# Shaping a minibinder against a Knr4/Smi1-like domain

The surface covered by the binder is a patchwork of helix, strands and loops, bearing both nonpolar and charged side chains. It belongs to a Knr4/Smi1-like domain-containing protein from Anaerotruncus sp. G3(2012). All structures and binding outcomes here were computed, not measured.

Target sequence: MDIKSLMACIDILNGNHEIFSDGEVLGRCYRKYPGAGAAEIERISQKNQIVFAEDLKRFWMESNGLTFQSFGGTRFFSVEEVSDCLSALEGLLVKGVYPIAIFDDDTILIDGNRLGSGQYLFFGDISCLELFYPLDCSFGFFLERMIQLAGCKYWEPVPDAYVKPVSFLQD

Starting binder sequence: SRRERRRRKFQRKIKKIKKSAKTKEQKLAQFDFVLRQLVLLNSDDFDEEDEEEIEREREEFKASLS

Here is the predicted structure of the unmutated complex.
């Protein structure tokens, strides 16, 4: 499903969707934001010397971030928030890698050096950049999964013992 | 509550950061990232008391690295 279609699904879900979490009723909880301009996305890409995934750029042009209530909270970053996070993590991340979302206590990273593979999303704890695990998907596929699963962390339970973690810690 | 769960998770993360083999500057950068995430996740739920507590925790964390 393309990004425009996914965002239209969110509009429908916001009209009719309730999420229940640990004894609390979460309302219709997908919050969209005005789309970002392509020129601003490109400016931030160049400023930070990173390559944004194409589906991610399309997402920002439709909605500059996305917030929804799930177990523990979920936030897809605006392009400006990615830039702020990169400034805060200067000197820690391998070049070309950038955070795009948080799901409870997990951080989602894109490895911009792997975009050609179509499998460039990773999850892990930002306090341990040495132990990130592949999601083996593109951003568009990940977003579709998240909408379908109402923000459930489908990558839990803990990764199979045969899955090799990746370190994104610079040096 | 959701707020309480988020605070517990925040404390676990800063404990991990304190124990890491990173430099003081790197630990502060990671703390600021985690603090930013907490604020962003709680933007609709935060009151002034929560913000005062976060600032207190930031000062305590900074002092603990001295």
């Amino acid at each position: 499903m393309d990004i425009k279609s996914l965002m239209a699904c969110i509009d429908i879900l916001n009209g009719n969707h309730e999420i229940f979490s640990d004894g609390e009723v979460l309302g219709r909880c997908y919050r969209k934001y005005p789309g970002a301009g392509a020129a601003e996305i490109e400016r931030i890409s160049q400023k930070n010397q990173i390559v944004f995934a194409e589906d991610l750029k399309r997402f920002w042009m439709e909605s500059n971030g996305l917030t929804f209530q799930s177990f523990g909270g979920t936030r897809f970053f605006s392009v400006e928030e990615v830039s702020d996070c990169l400034s805060a993590l200067e000197g820690l991340l391998v070049k070309g890698v950038y955070p795009i979302a948080i799901f409870d206590d997990d951080t989602i990273l894109i490895d911009g050096n792997r975009l050609g593979s179509g499998q460039y999303l990773f999850f892990g704890d930002i306090s341990c950049l040495e132990l990130f695990y592949p999601l083996d998907c593109s951003f568009g596929f990940f977003l579709e999964r998240m909408i379908q699963l109402a923000g459930c962390k489908y990558w839990e339970p803990v990764p199979d013992a045969y899955v090799k973690p990746v370190s994104f810690l610079q040096d | 509550s959701r707020r309480e769960r988020r605070r517990r998770k925040f404390q676990r993360k800063i404990k991990k950061i304190k124990k890491s083999a990173k430099t003081k500057e790197q630990k502060l950068a990671q703390f600021d990232f985690v603090l930013r995430q907490l604020v962003l996740l709680n933007s609709d739920d935060f009151d002034e008391e929560d913000e005062e507590e976060i600032e207190r925790e930031r000062e305590e964390f900074k002092a603990s690295l001295s």

The starting design, a helical minibinder of 66 residues, could not be placed reliably on the target. Each variant was made from, and compared with, the best design so far.

## 1. R2->N and R6->K

With R2->N and R6->K in helix 1, the binder was predicted to bind about as well as the start. One substitution removed a positive charge and the other preserved one. Neither design had a dependable placement, so no contacts could be compared, and the start was kept.

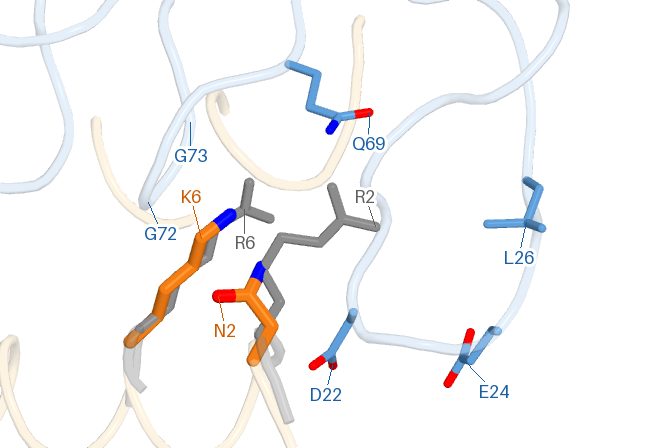
R2->N and R6->K near target E24, Q69 and G72, with old side chains in gray, new ones in orange and target residues in blue. Dashes in these pictures mark polar contacts in a single prediction; the text counts only contacts that most of the models share.

## 2. A29->Y and F33->Y

The predicted affinity of the A29->Y, F33->Y variant decreased. These helix 2 substitutions added bulk at position 29 and a hydroxyl at 33. The binding mode remained uncertain, leaving the cause unknown, and both were dropped.

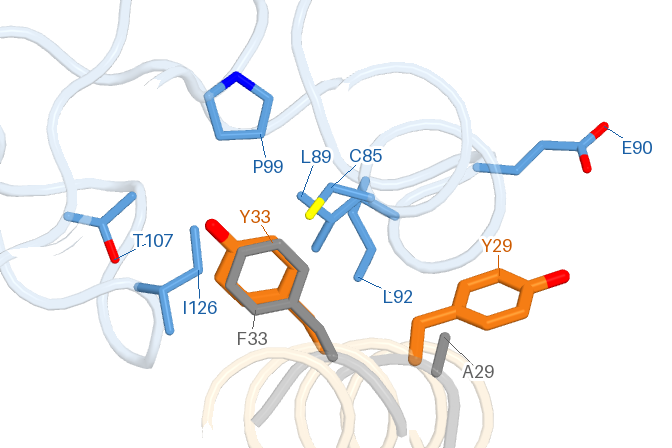
A29->Y and F33->Y with target C85, L89, L92 and I126.

## 3. K9->Y

K9->Y gave a worse binder in the prediction. It exchanged a flexible, positive side chain in helix 1 for an aromatic ring, but there was no trustworthy complex to explain the loss. Lysine stayed.

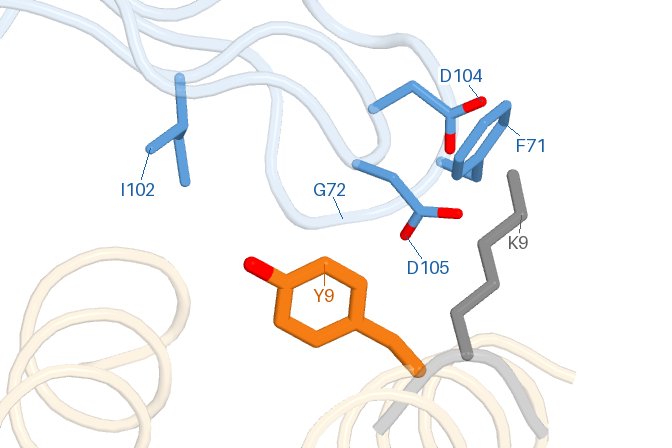
K9->Y with target F71, D104 and D105.

## 4. Q26->E and L40->V

In the presence of Q26->E and L40->V, modelled binding appeared diminished. Helix 2 gained a negative charge and a β-branched residue, a type that generally suits helices less well than leucine. With the placement still unresolved, neither could be blamed, and neither was kept.

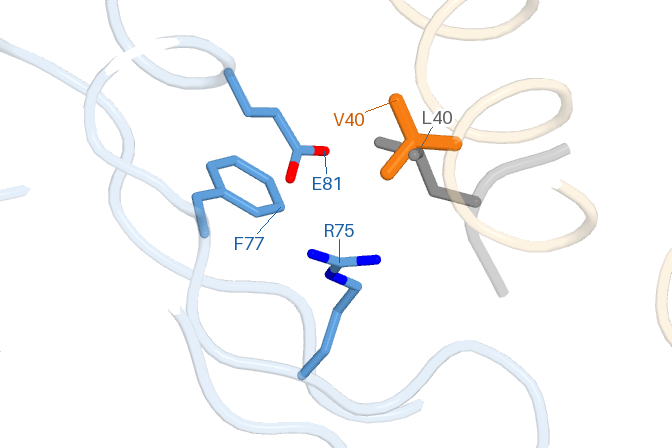
L40->V with target R75, F77 and E81.

## 5. Q30->L

Q30->L improved predicted affinity over the starting design. The binder now settled into a defined position, with the new helix 2 leucine against target L92 and I126. Replacing a polar amide with a hydrocarbon probably let the helix bury itself against these nonpolar residues. This became the best design so far.

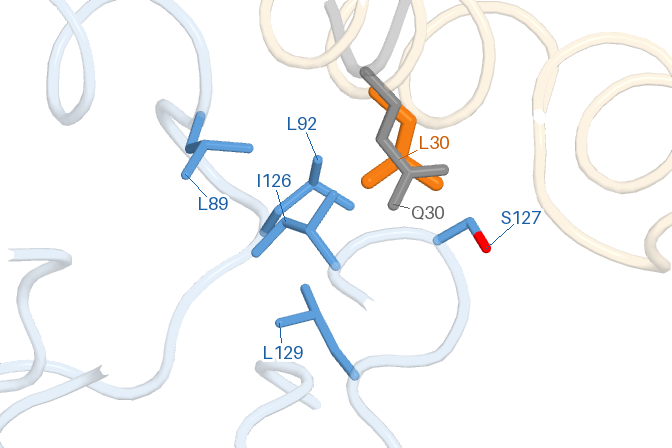
Q30->L with target L89, L92 and I126.

## 6. R2->E and A29->F

Carrying R2->E and A29->F, the binder was expected to hold the target more loosely. Binder R2 had grazed target Q69 and S70, while A29 lay against target L92. Afterward, the placement became uncertain again. Both variants with a ring at position 29 fared worse, hinting at limited room, although each carried a second substitution. The pair was discarded.

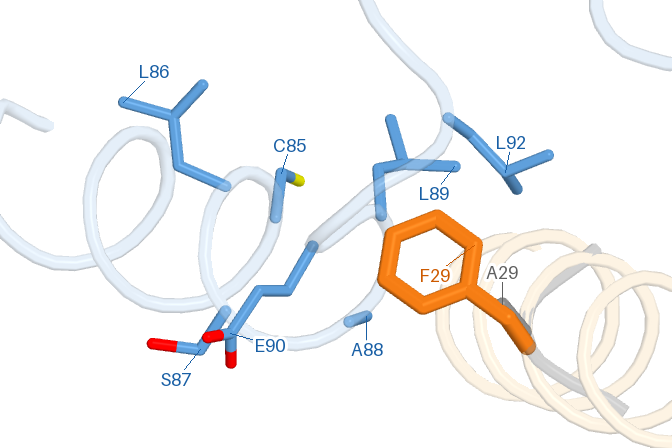
A29->F laid onto the earlier design's pose, with target A88, L89 and L92.

## 7. K9->Q and Q37->E

The computed affinity of the K9->Q, Q37->E variant increased greatly. At binder position 9, a salt bridge to target D104 became a hydrogen bond, and contact with D105 persisted. In helix 2, Q37 had rested on target F77 and I102, whereas E37 lay against I102 and I126 and hydrogen-bonded to T107.

Elsewhere, binder R6 gained a hydrogen bond to the target's G72 backbone, K13 reached target D125 and K22 reached target L169, while binder F33 left target P99. A carboxylate accepts hydrogen bonds well and may have anchored the helix at T107, but this variant alone could not divide the credit. Both substitutions were carried forward.

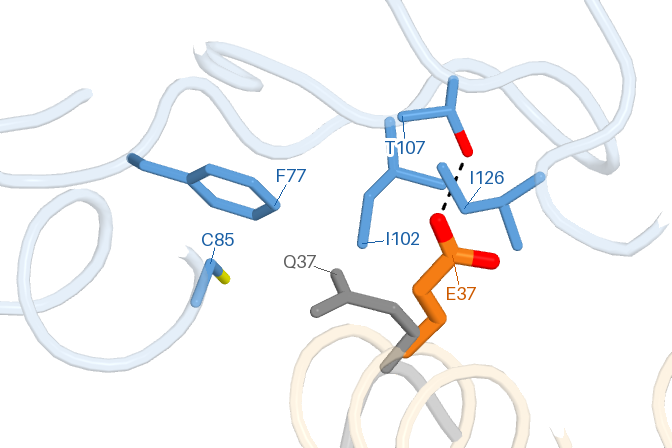
Q37->E with target F77, I102, T107 and I126.

## 8. Q9->K

Q9->K brought no clear change in predicted binding. The restored lysine made a salt bridge to target D104 in place of glutamine's hydrogen bond, while binder L41 gained contact with D104 and R6 lost its backbone hydrogen bond. Since undoing the position 9 change made little difference, the preceding gain probably came from E37. Glutamine was retained.

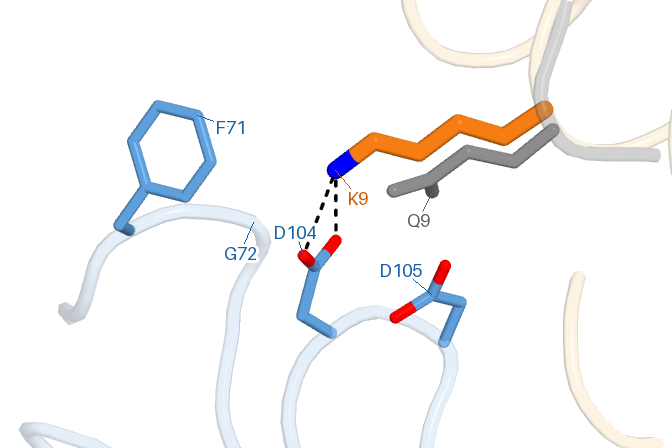
Q9->K with target F71, G72, D104 and D105.

## 9. R5->N and V34->N

With R5->N and V34->N, predicted binding appeared greatly diminished, and the binder lost its defined placement. In helix 1, R5 had leaned on target F71 and formed a salt bridge with D104, a dual role for which asparagine lacks both reach and charge. In helix 2, V34 had only brushed target I126 and S127. Asparagine is also a poor helix former, so either substitution could have contributed. Both were rejected.

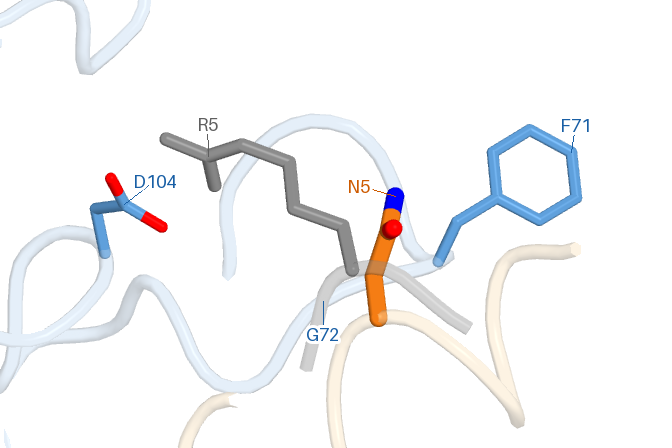
R5->N with target F71, G72 and D104.

## 10. E37->M

Predicted affinity fell with E37->M. Methionine still touched target I102 but lost I126 and the hydrogen bond to T107. Binder K13, K22 and F33 also lost contacts, although R36 gained one with target D84. Despite its nonpolar neighbours, position 37 seemed to need a polar tip, and glutamate stayed.

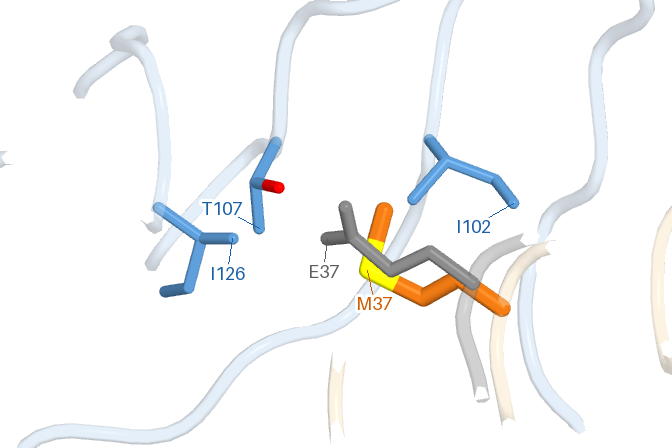
E37->M with target I102, T107 and I126.

## 11. E37->Q and F46->V

With E37->Q and F46->V, the binder was predicted to bind far more loosely. Glutamine kept contact with target I102 but, despite resembling glutamate in shape, made no hydrogen bond to T107 and lost I126. This suggested that the carboxylate itself mattered. Binder loop position 46 had no lasting target contact in either form, though the smaller valine might have disturbed the binder's fold. Neither was kept.

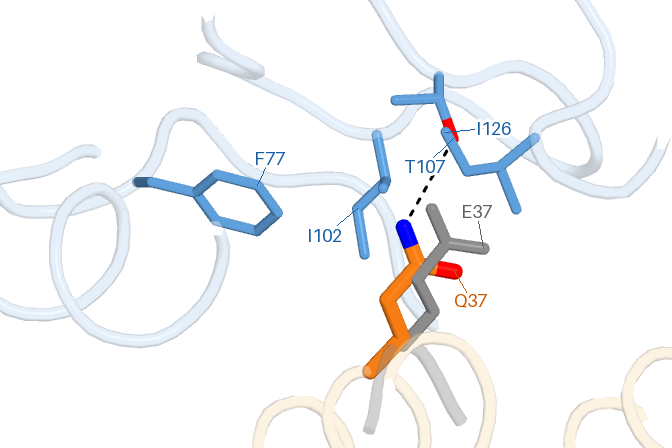
E37->Q with target F77, I102, T107 and I126.

## 12. R5->M and E37->F

The modelled affinity of the R5->M, E37->F variant decreased sharply. Binder M5 still met target F71 but could not form the salt bridge to D104. Binder F37 pressed against target F77, I102 and T107, without the hydrogen bond. A new salt bridge from binder R36 to target D84 came with the loss of the backbone hydrogen bonds involving binder R6 and L40. Nonpolar contact apparently could not replace the polar links, and the pair was dropped.

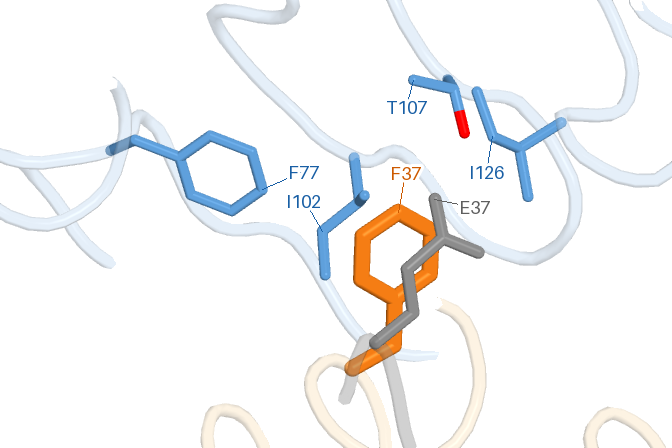
E37->F with target F77, I102, T107 and I126.

## 13. K13->R and S43->E

K13->R with S43->E made a better predicted binder. In helix 1, arginine preserved lysine's salt bridge to target D125 and its contact with D105, but not its hydrogen bond to the D105 backbone. In the loop after helix 2, serine's hydrogen bond to target R75 became a glutamate salt bridge. Binder L41 also reached target D104, while R6 and K16 lost polar links.

The new charge pair at R75 offers a plausible explanation, but neither substitution was tested alone. Both entered the best design so far.

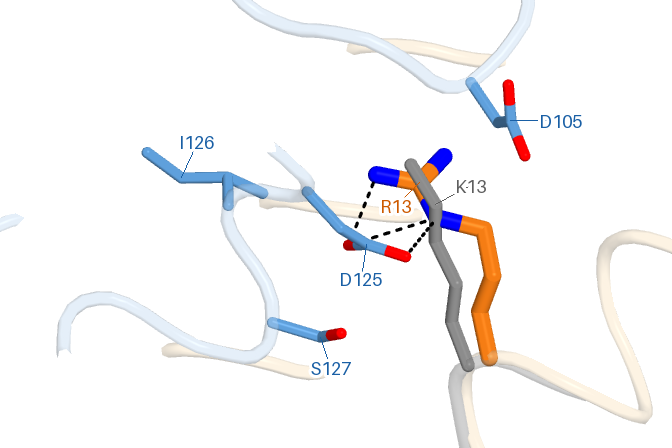
K13->R with target D105, D125, I126 and S127.

## 14. Q9->K and E59->K

In the presence of Q9->K and E59->K, computed binding appeared unaffected. Binder K9 formed a salt bridge with target D104, while binder R5 switched from D104 to target E24, so the acid had merely changed partners. Position 59, in helix 3, had no persistent target contact with either charge. Neither substitution was adopted.

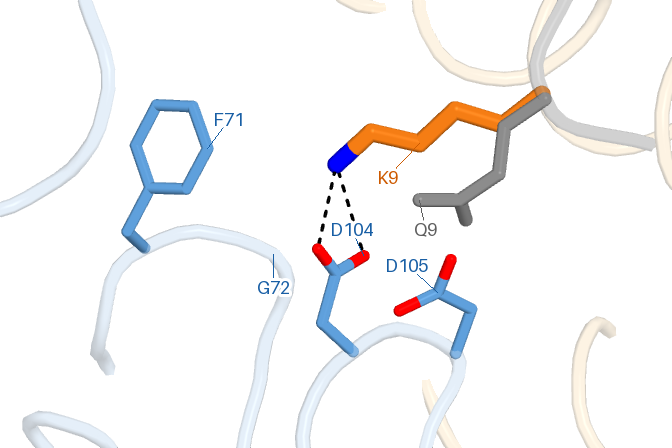
Q9->K with target F71, G72, D104 and D105.

## 15. S20->M

S20->M left predicted affinity far below that of the best design so far. This binder loop serine had made no regular contact with the target, and methionine reached target C128. Binder K16 gained a salt bridge to target D125, but nearby K22 lost both its salt bridge to target E130 and its contact with L169. The larger side chain may have shifted the loop and displaced K22. Serine remained.

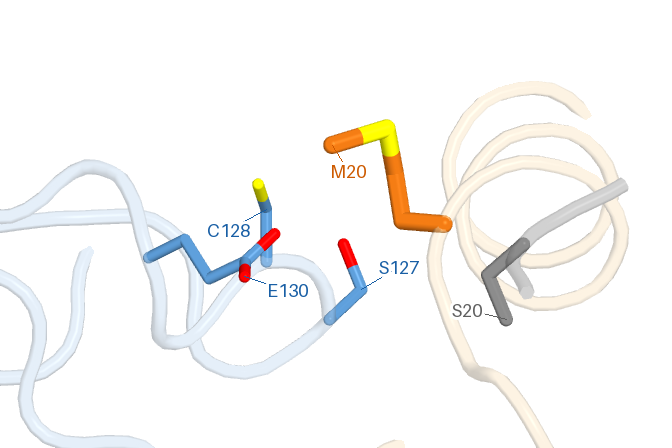
S20->M with target S127, C128 and E130.

## 16. Q9->K

With Q9->K alone, now alongside R13 and E43, the binder was expected to bind much like the best design so far. Lysine again replaced glutamine's hydrogen bond to target D104 with a salt bridge, and binder R5 again lost its own bridge to that acid. The two positive side chains may have competed for one partner. Glutamine stayed.

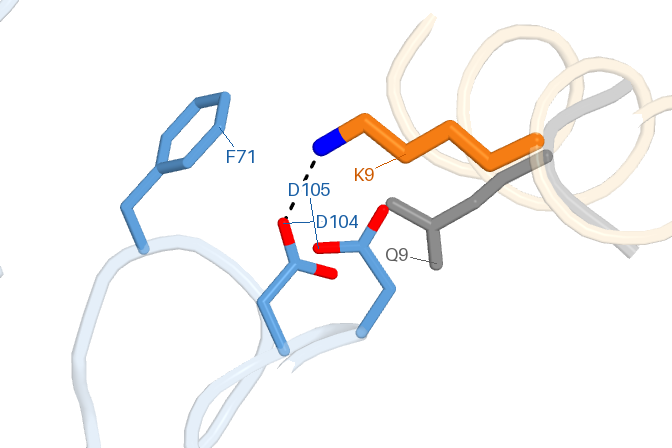
Q9->K with target F71, D104 and D105.

## 17. R2->Q and K16->T

The predicted affinity of the R2->Q, K16->T variant was maintained. Binder position 2 gave up a glancing contact with target Q69, and position 16, previously without a consistent partner, just reached target S127. Both helix 1 positions seemed peripheral to the interface, and the substitutions were not carried forward.

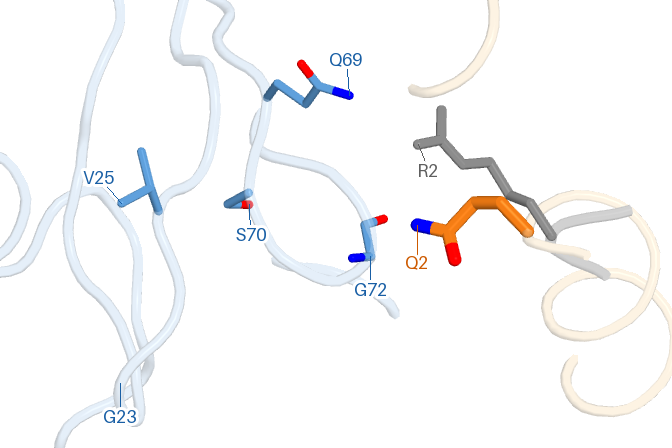
R2->Q with target Q69, S70 and G72.

## 18. R36->L

R36->L produced a much worse binder in the prediction. This helix 2 arginine had only skimmed target D84, C85 and A88, whereas leucine sat more firmly against D84 and C85. Across the interface, binder R5 and R13 lost their salt bridges and L41 left target D104, while binder R12, K16 and K22 gained polar links.

Removing a positive charge beside an acid may have been costly, and the binder may have shifted, but the local contacts did not explain so large a loss. Arginine was kept.

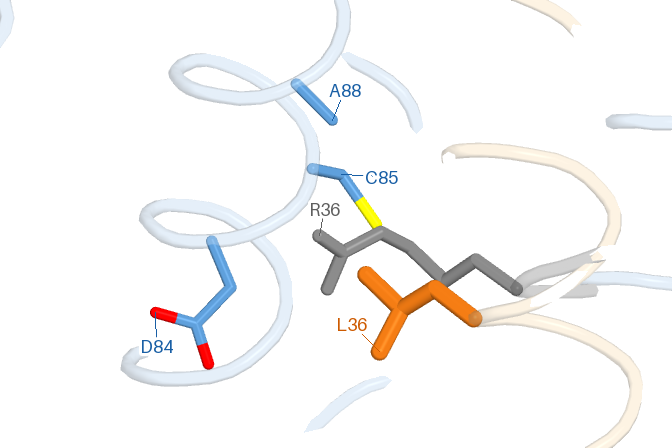
R36->L with target D84, C85 and A88.

## 19. R5->M and L40->M

With R5->M and L40->M, modelled binding appeared diminished. Binder position 5 lost its hold on both target F71 and D104. Binder M40 kept leucine's backbone hydrogen bond to target R75 and its contacts with R75 and F77, and added E81. The loss at position 5 seemed the likelier cause, though it was not isolated. Both were discarded.

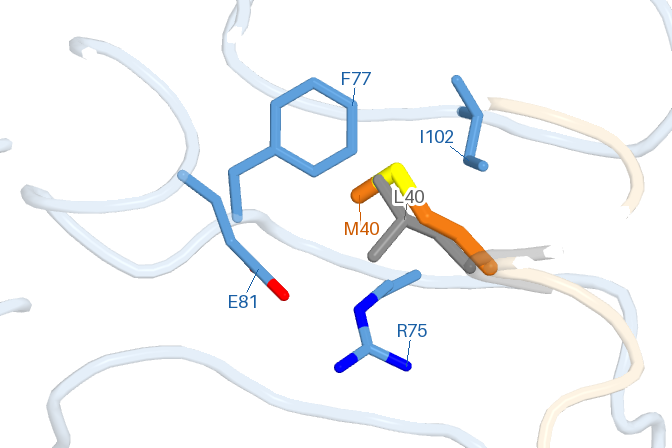
L40->M with target R75, F77, E81 and I102.

## The best design and what the target favors

The best design overall was variant 13, carrying Q30->L, K9->Q, Q37->E, K13->R and S43->E. It had a confidently modelled interface and was predicted to bind far better than the start.

Final binder sequence: SRRERRRRQFQRRIKKIKKSAKTKEQKLALFDFVLRELVLLNEDDFDEEDEEEIEREREEFKASLS

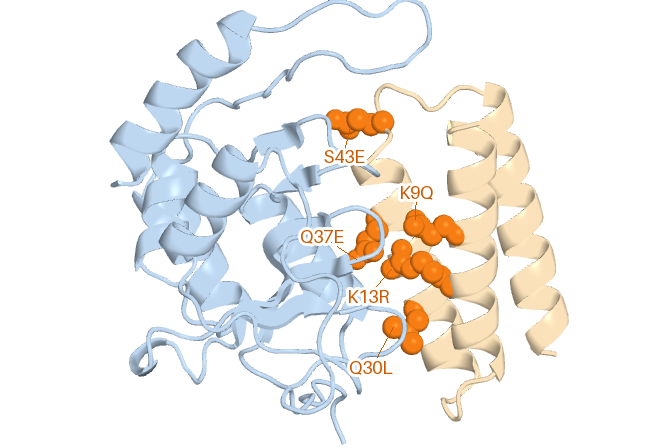
The final complex, with the target in pale blue, the binder in pale orange and side chains that differ from the start as orange spheres.

The predictions favor a largely nonpolar face on binder helix 2: L30 against target L92, F33 against C85, A88, L89 and I126, L40 against R75 and F77, and L41 against G73, T74, I102 and D104. Within that face, they favor glutamate at position 37, hydrogen-bonded to target T107. Every variant that replaced it did worse.

Around this core, the predictions favor complementary charges. Binder R5, R13 and K22 paired with target D104, D125 and E130, and binder E43 and D44 with target R75 and R31, though these pairs were not tested individually. Binder position 9 accepted glutamine or lysine, either able to engage target D104.

The predictions argue against methionine at binder position 20, leucine at 36 and a nonpolar side chain at 37. Less certainly, because other substitutions accompanied them, they also disfavor rings at 29 and the loss of arginine at 5. On this target, added nonpolar contact was favored beside L92, but not where it came at the expense of the polar links holding the binder in place.